Designing a minibinder against a cyclic nucleotide-binding domain protein

The target is a cyclic nucleotide-binding domain-containing protein from Pseudomonadota.

Target sequence: MQHLEPVGKGTAIADEIFGLVGRSPFFAEFSREDISVLAGYMDVHRAQAGETIIRENDGGDFMLLIIEGAVDIFKKGMAGDQQHMTNVGPGMTLGEMSMIDGEPRFATCIATERTTFAVLHRDDMAKIILDHPSLGSKILVKLVSMLSQRLRQTSARLLQYMERGVA

Starting binder sequence: GLSRRERIELFRQILQQQRDEFIERRAARKRRRRRERRRRRRRGGGGDYDDLLDAADDIFDDIVDEAKEKAYENELNETDEEIESILSQ

The two are predicted to dock like this:
Amino acid sequence: MQHLEPVGKGTAIADEIFGLVGRSPFFAEFSREDISVLAGYMDVHRAQAGETIIRENDGGDFMLLIIEGAVDIFKKGMAGDQQHMTNVGPGMTLGEMSMIDGEPRFATCIATERTTFAVLHRDDMAKIILDHPSLGSKILVKLVSMLSQRLRQTSARLLQYMERGVA
Amino acid sequence: GLSRRERIELFRQILQQQRDEFIERRAARKRRRRRERRRRRRRGGGGDYDDLLDAADDIFDDIVDEAKEKAYENELNETDEEIESILSQ
């Protein structure tokens, strides 16, 4: 991430971020004022096609919101080869789980084209909770909801796999 | 091979192990943060605002811990209900 081009502060693109609310599961129901405040805690970066934004198993204390561009998500398979999982675009978030619970990055995220994204750090979350508790509460509720849903989905897939019998 | 009941019981064991490991990693994280805060205070840092930030960060961690522990408890309870359903047939 430190090798990626810094672009500026999120305040400069608050209107663009607000325009993504309708396409963002994370920021659904956030007001324009919420986004304006939140943007002040975010830094904007750019990745060129082929650049890695997040690497599987790295530590990470930030999440990002894709503003423009597209990102491929890969996970290492059992043979050690990269397996393509999905492609995500503007309005989608990445890396929120590691920011929330401190666990290593789940997957590798690589830009497929020139991609602009806004970054929110875990330390900024502490400041938001302290200085803007209404906004902090909204973000925490969303993060907790996503964490619970991710565990349920992962558990359901593992149980399905085990019920079919891998033999 | 394993019966369906035995596979679900193995799944429960895996889920319980994942929960235990999560709790251990969160405890280690909390010990690291306490050491970092003590180090900062020895260097003369840590005014009232920094103390409030530490408290806010602790609230965030506590909410995350409680939410994930509840999520594991729900999954374990659902798994236990399925096992009980199989045993009652």

All structures and binding effects described here are computed, not measured.

Step 1. The binder's Arg4 forms a salt bridge with target Glu163, Ile63 grazes target Leu140 and Val144, and Val64 rests on target Ile100 and Asp101. What do the mutations Arg4Trp, Ile63Val and Val64Thr do together? Prediction: The variant scores level with the start, which remains the working design. Trp4 trades the salt bridge for packing on target Leu159 and Glu163, Val63 still makes only light contact, and Thr64 keeps Ile100 but loses Asp101. Gains and losses may cancel.

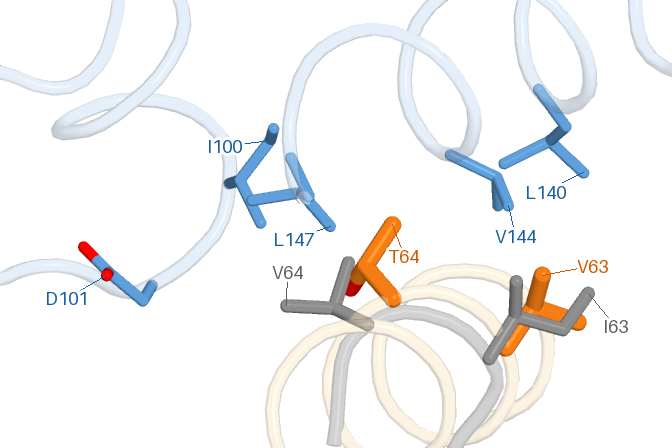
Val64Thr and Ile63Val near target Ile100, Asp101, Leu140, Val144 and Leu147, with old side chains gray, new ones orange and target residues blue. Each close-up shows one of several predicted models, with close polar atoms joined by dashes; the description keeps to bonds found in a majority of the models.

Step 2. Ala67, on the binder's second helix, sits against target Val144. How does Ala67Leu fare? Prediction: The variant scores far below the working design and is dropped. It cannot be placed reliably on the target, so there are no new contacts to interpret. Plausibly the helix lies too close to Val144 to admit leucine.

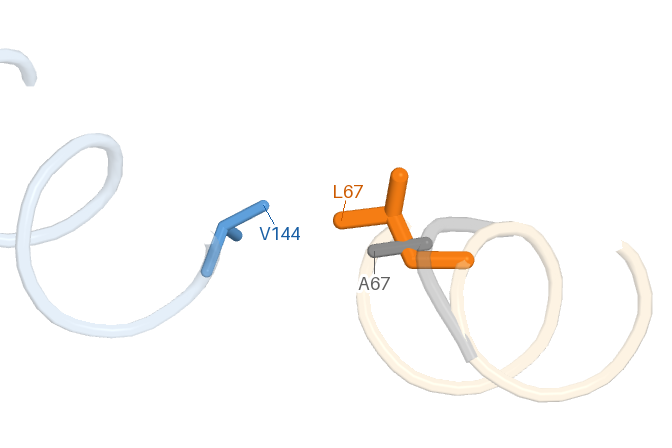
Ala67Leu beside target Val144.

Step 3. The binder's Ile63 only brushes target Leu140 and Val144. What follows from Ile63Thr? Prediction: The modelled interface improves, and this becomes the working design. Thr63 settles against Leu140. Its smaller, branched side chain may fit more comfortably here, although the contacts do not show why a more polar residue helps.

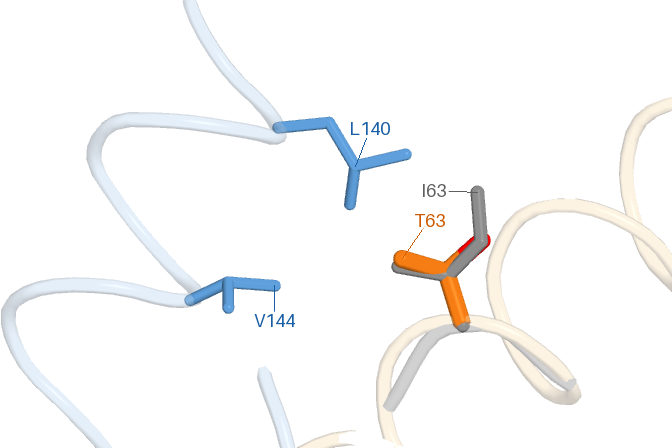
Ile63Thr with target Leu140 and Val144.

Step 4. The binder's Val64 lies against target Ile100 and Asp101. What is the effect of Val64Ala? Prediction: The mutation is predicted to destabilize the complex and is not kept. Ala64 reaches only Ile100, and the binder's Arg26 loses its hydrogen bond to the Asp101 backbone. A lone methyl group probably leaves this largely hydrophobic site underfilled.

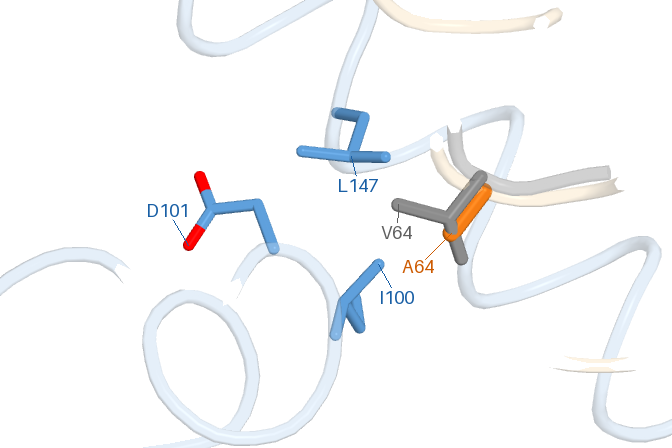
Val64Ala with target Ile100, Asp101 and Leu147.

Step 5. The binder's Arg26 hydrogen-bonds to the backbone of target Asp101, while Glu75 touches target Ser155 and forms a salt bridge with target Arg152. How do Arg26His and Glu75Ile compare? Prediction: There is little change, so the working design stands. His26 only skims Asp101, while Ile75 packs against target Leu151, Arg152 and Ser155. The binder's Arg33 also pairs with target Asp123. These new contacts may offset the lost polar ones.

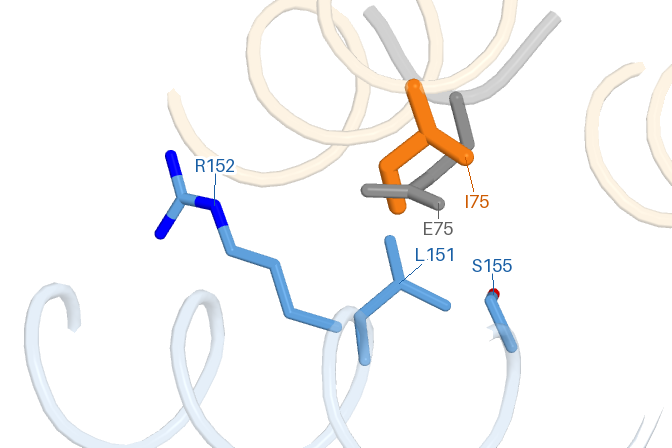
Glu75Ile with target Leu151, Arg152 and Ser155.

Step 6. Arg26 binds the backbone of target Asp101, Tyr49 leans on target Leu130 and hydrogen-bonds to target Asp131, and Glu82 has no stable partner. What happens to the binder with Arg26Asn, Tyr49Phe and Glu82Ile? Prediction: The modelled interface deteriorates sharply, and the set is discarded. Asn26 loses contact, Phe49 keeps Leu130 but lacks the hydroxyl for Asp131, and Ile82 grazes target Leu159. The binder's Ile14 also leaves target Met162. The lost hydrogen bonds may contribute, but no single mutation can be blamed.

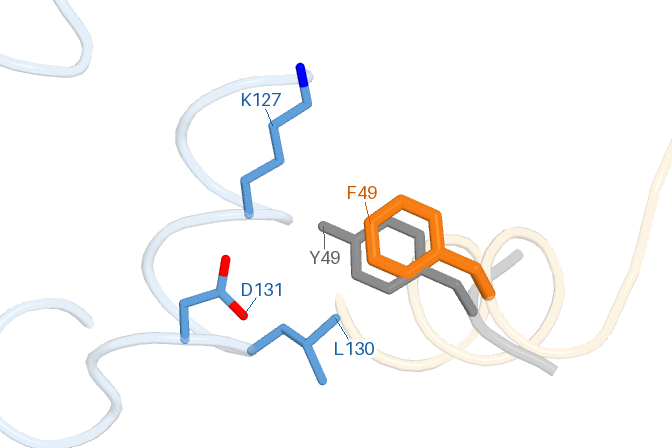
Tyr49Phe with target Lys127, Leu130 and Asp131.

Step 7. The binder's Glu21 makes no lasting contact, while Tyr49 meets target Leu130 and Asp131. What do Glu21Asp and Tyr49Arg bring? Prediction: The pair scores above the working design, and both mutations are carried forward. Asp21 likewise has no partner, and Arg49 gives up Leu130 but forms a salt bridge with Asp131. That charge pairing is the likelier explanation, though neither mutation is tested alone.

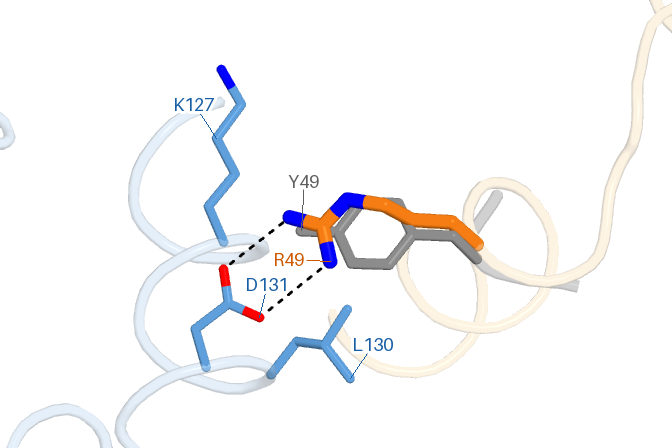
Tyr49Arg with target Lys127, Leu130 and Asp131.

Step 8. The binder's Asp57 forms a salt bridge with target Arg122, and Ala67 contacts target Val144. How does the complex respond to Asp57Glu and Ala67Gly? Prediction: The variant scores below the working design and is set aside. Glu57 preserves the bridge, but Gly67 makes only faint contact with Val144 and target Ser148. Binder Arg26 and Val64 both lose target Asp101. Glycine is the stronger suspect, since it removes a packing methyl and tends to weaken helices.

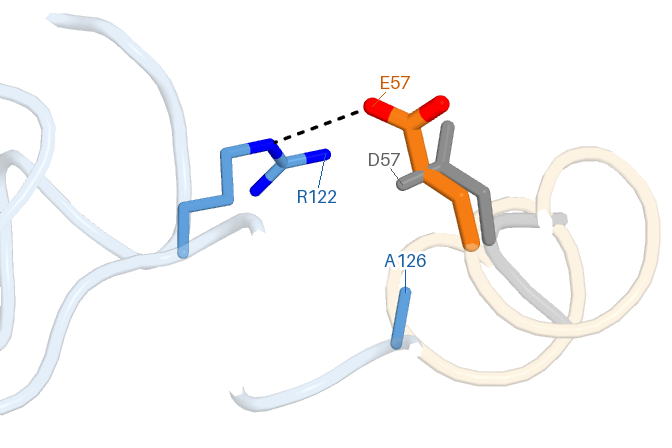
Asp57Glu with target Arg122 and Ala126.

Step 9. The binder's Arg7 hydrogen-bonds to the backbone of target Met162 and Glu163. Asp57 pairs with target Arg122, and Glu75 with target Arg152. What results from Arg7Ala, Asp57Phe and Glu75Asp? Prediction: Together they are predicted to destabilize the complex greatly, and none is kept. Ala7 has no steady partner, Phe57 lies on target Asp123 and Ala126, and the shorter Asp75 just reaches target Leu151. Both salt bridges vanish, and binder Phe60 loses target Ile100. The setback may reflect these combined losses.

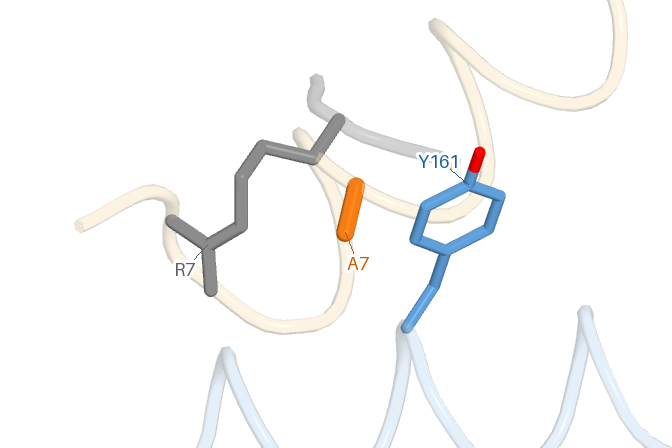
Arg7Ala near target Tyr161, with the old binder superimposed on the new pose.

Step 10. The binder's Leu52 rests on target Leu130, Asp57 pairs with target Arg122, and Val64 touches target Ile100 and Asp101. What comes of Leu52Arg, Asp57Glu and Val64Met? Prediction: This combination is predicted to stabilize the complex and becomes the working design. Arg52 retains Leu130, and Glu57 retains its bridge despite approaching the like-charged target Asp123. Met64 extends across target Ile100, Leu140, Leu143 and Val144, while binder Ile14 and Ile59 gain target Leu158 and Ile129, respectively. Flexible methionine filling a hydrophobic patch would fit the result for alanine in step 4, but its contribution is not isolated.

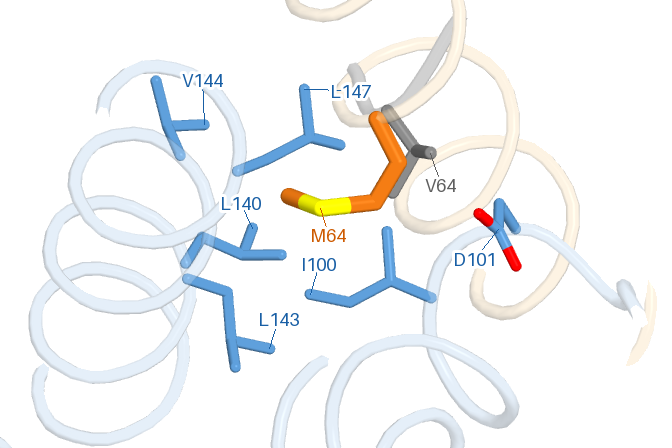
Val64Met with target Ile100, Asp101, Leu140, Leu143, Val144 and Leu147.

Step 11. The binder's Gln18 has no regular contact, and Glu78 forms a salt bridge with target Arg152. Where do Gln18Met and Glu78Lys leave the design? Prediction: The modelled interface is about as good as before, and neither is adopted. Met18 also finds no partner, and Lys78 only brushes Arg152. Binder Glu75 gains a hydrogen bond to target Ser155, which may compensate, or the lost bridge may matter little.

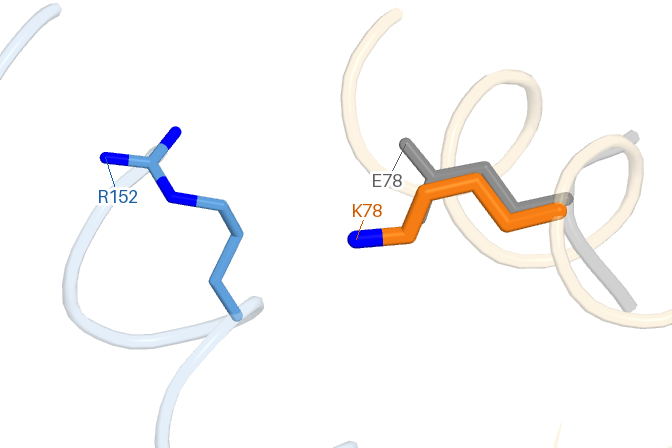
Glu78Lys beside target Arg152.

Step 12. The binder's Arg7 now lightly touches target Met162, Glu163 and Val166, while Asp61 pairs with target Arg122. What do Arg7Trp and Asp61Glu do? Prediction: The modelled interface deteriorates, so the working design is retained. Trp7 lies against target Tyr161, and Glu61 keeps the salt bridge. However, binder Ile14, Leu53 and Ile59 lose target Leu158, Ala126 and Ile129, respectively. One or both larger side chains may shift the binder enough to loosen its packing.

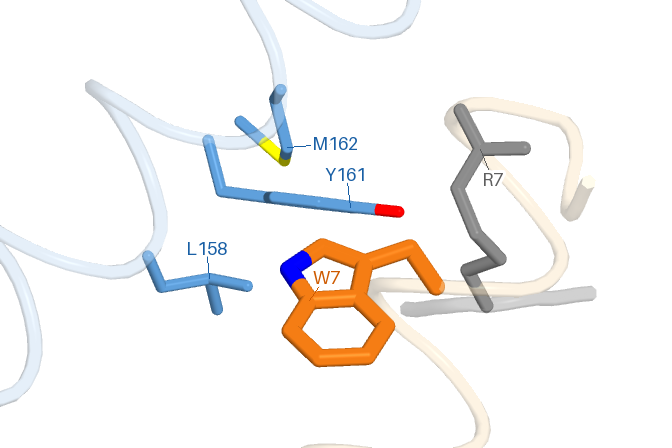
Arg7Trp with target Leu158, Tyr161 and Met162, the old binder overlaid on the new pose.

Step 13. The binder's Leu2 has no steady contact, Leu53 covers target Ala126, Lys127 and Leu130, and Ala71 meets target Leu151. How do Leu2Phe, Leu53Lys and Ala71His perform? Prediction: The variant roughly ties with the working design and is not taken forward. Phe2 remains unpartnered. Lys53 keeps Ala126 and pairs with target Asp123, while His71 keeps Leu151 and hydrogen-bonds to target Ser155. These gains may be balanced by lost packing and by binder Glu57 losing its bridge to target Arg122.

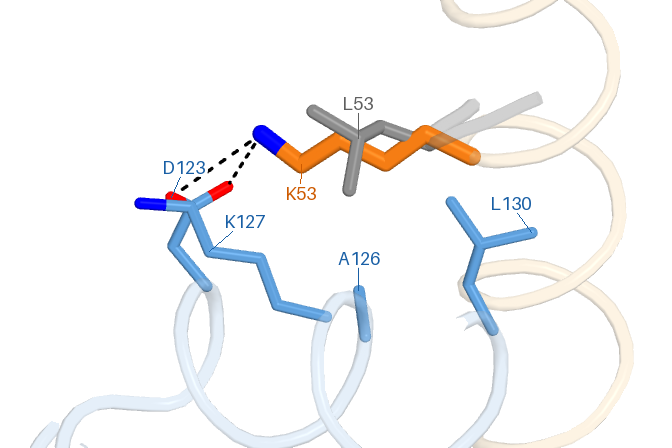
Leu53Lys with target Asp123, Ala126, Lys127 and Leu130.

Step 14. The binder's Arg25 and Glu75 form salt bridges with target Glu103 and Arg152, respectively, and Ala71 touches target Leu151. What is the outcome of Arg25Lys, Ala71Ser and Glu75Asn? Prediction: The set scores below the working design and is left behind. Lys25 keeps its bridge, and Ser71 keeps Leu151 while hydrogen-bonding to target Ser148. Asn75 hydrogen-bonds to target Ser155 but loses Arg152. Since Ile75 is tolerated without a salt bridge in step 5, lost packing against Arg152 may matter more than charge, though the other mutations could contribute.

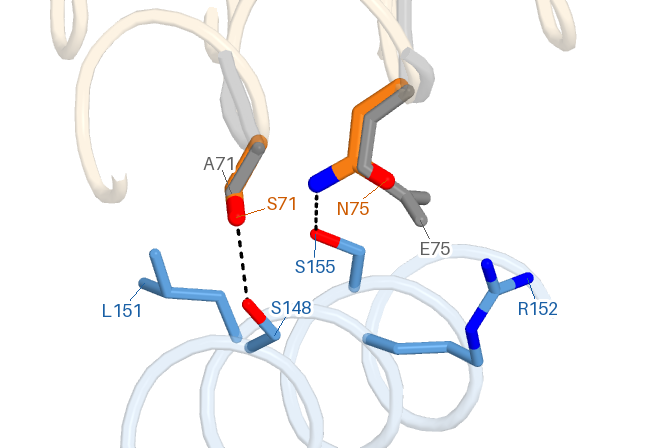
Glu75Asn and Ala71Ser with target Ser148, Leu151, Arg152 and Ser155.

Step 15. The binder's Glu78 pairs with target Arg152. What does Glu78Lys do alone? Prediction: The result is essentially unchanged, and the working design stays. Lys78 makes only slight contact with Arg152, and binder Ile14 loses target Leu158. Tolerance of a charge reversal suggests that this salt bridge contributes little.

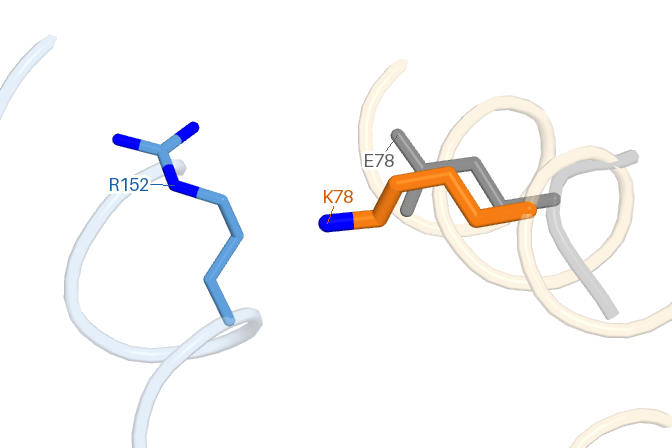
The single mutation Glu78Lys next to target Arg152.

The best design is the one from step 10, carrying Glu21Asp, Tyr49Arg, Leu52Arg, Asp57Glu, Ile63Thr and Val64Met. It scores far above the start, and its interface is predicted with confidence.

Final binder sequence: GLSRRERIELFRQILQQQRDDFIERRAARKRRRRRERRRRRRRGGGGDRDDRLDAAEDIFDDTMDEAKEKAYENELNETDEEIESILSQ

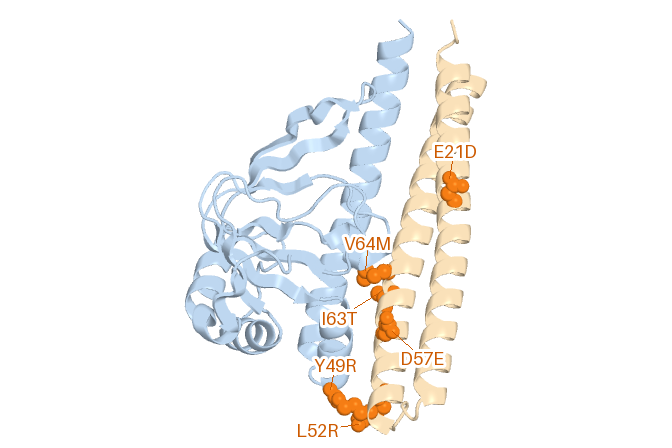
The final complex, with the target pale blue, the binder pale orange and side chains that differ from the start as orange spheres.

The predictions favor a hydrophobic core on the binder's second helix, with Phe60 and Met64 sharing target Ile100, Leu140 and Leu143. Nearby, binder position 63 does better with threonine than isoleucine, and position 67 suits alanine against target Val144. On the first helix, Leu10, Phe11 and Ile14 supply nonpolar cover for target Met162, though these positions are never varied.

Around this core, the favored design matches charges: binder Arg49 to target Asp131, Arg25 to target Glu103, Lys68 to target Asp101, and acidic residues at 57 and 61 to target Arg122. Binder position 75 appears to need glutamate or another side chain able to pack against target Arg152, whereas the charge at 78 seems dispensable.

The clearest things to avoid in the binder are leucine at 67 and alanine at 64, each predicted to weaken binding on its own. Glycine at 67, phenylalanine at 49 and short polar residues at 75 also look unfavorable, but the evidence against them comes only from combined mutations.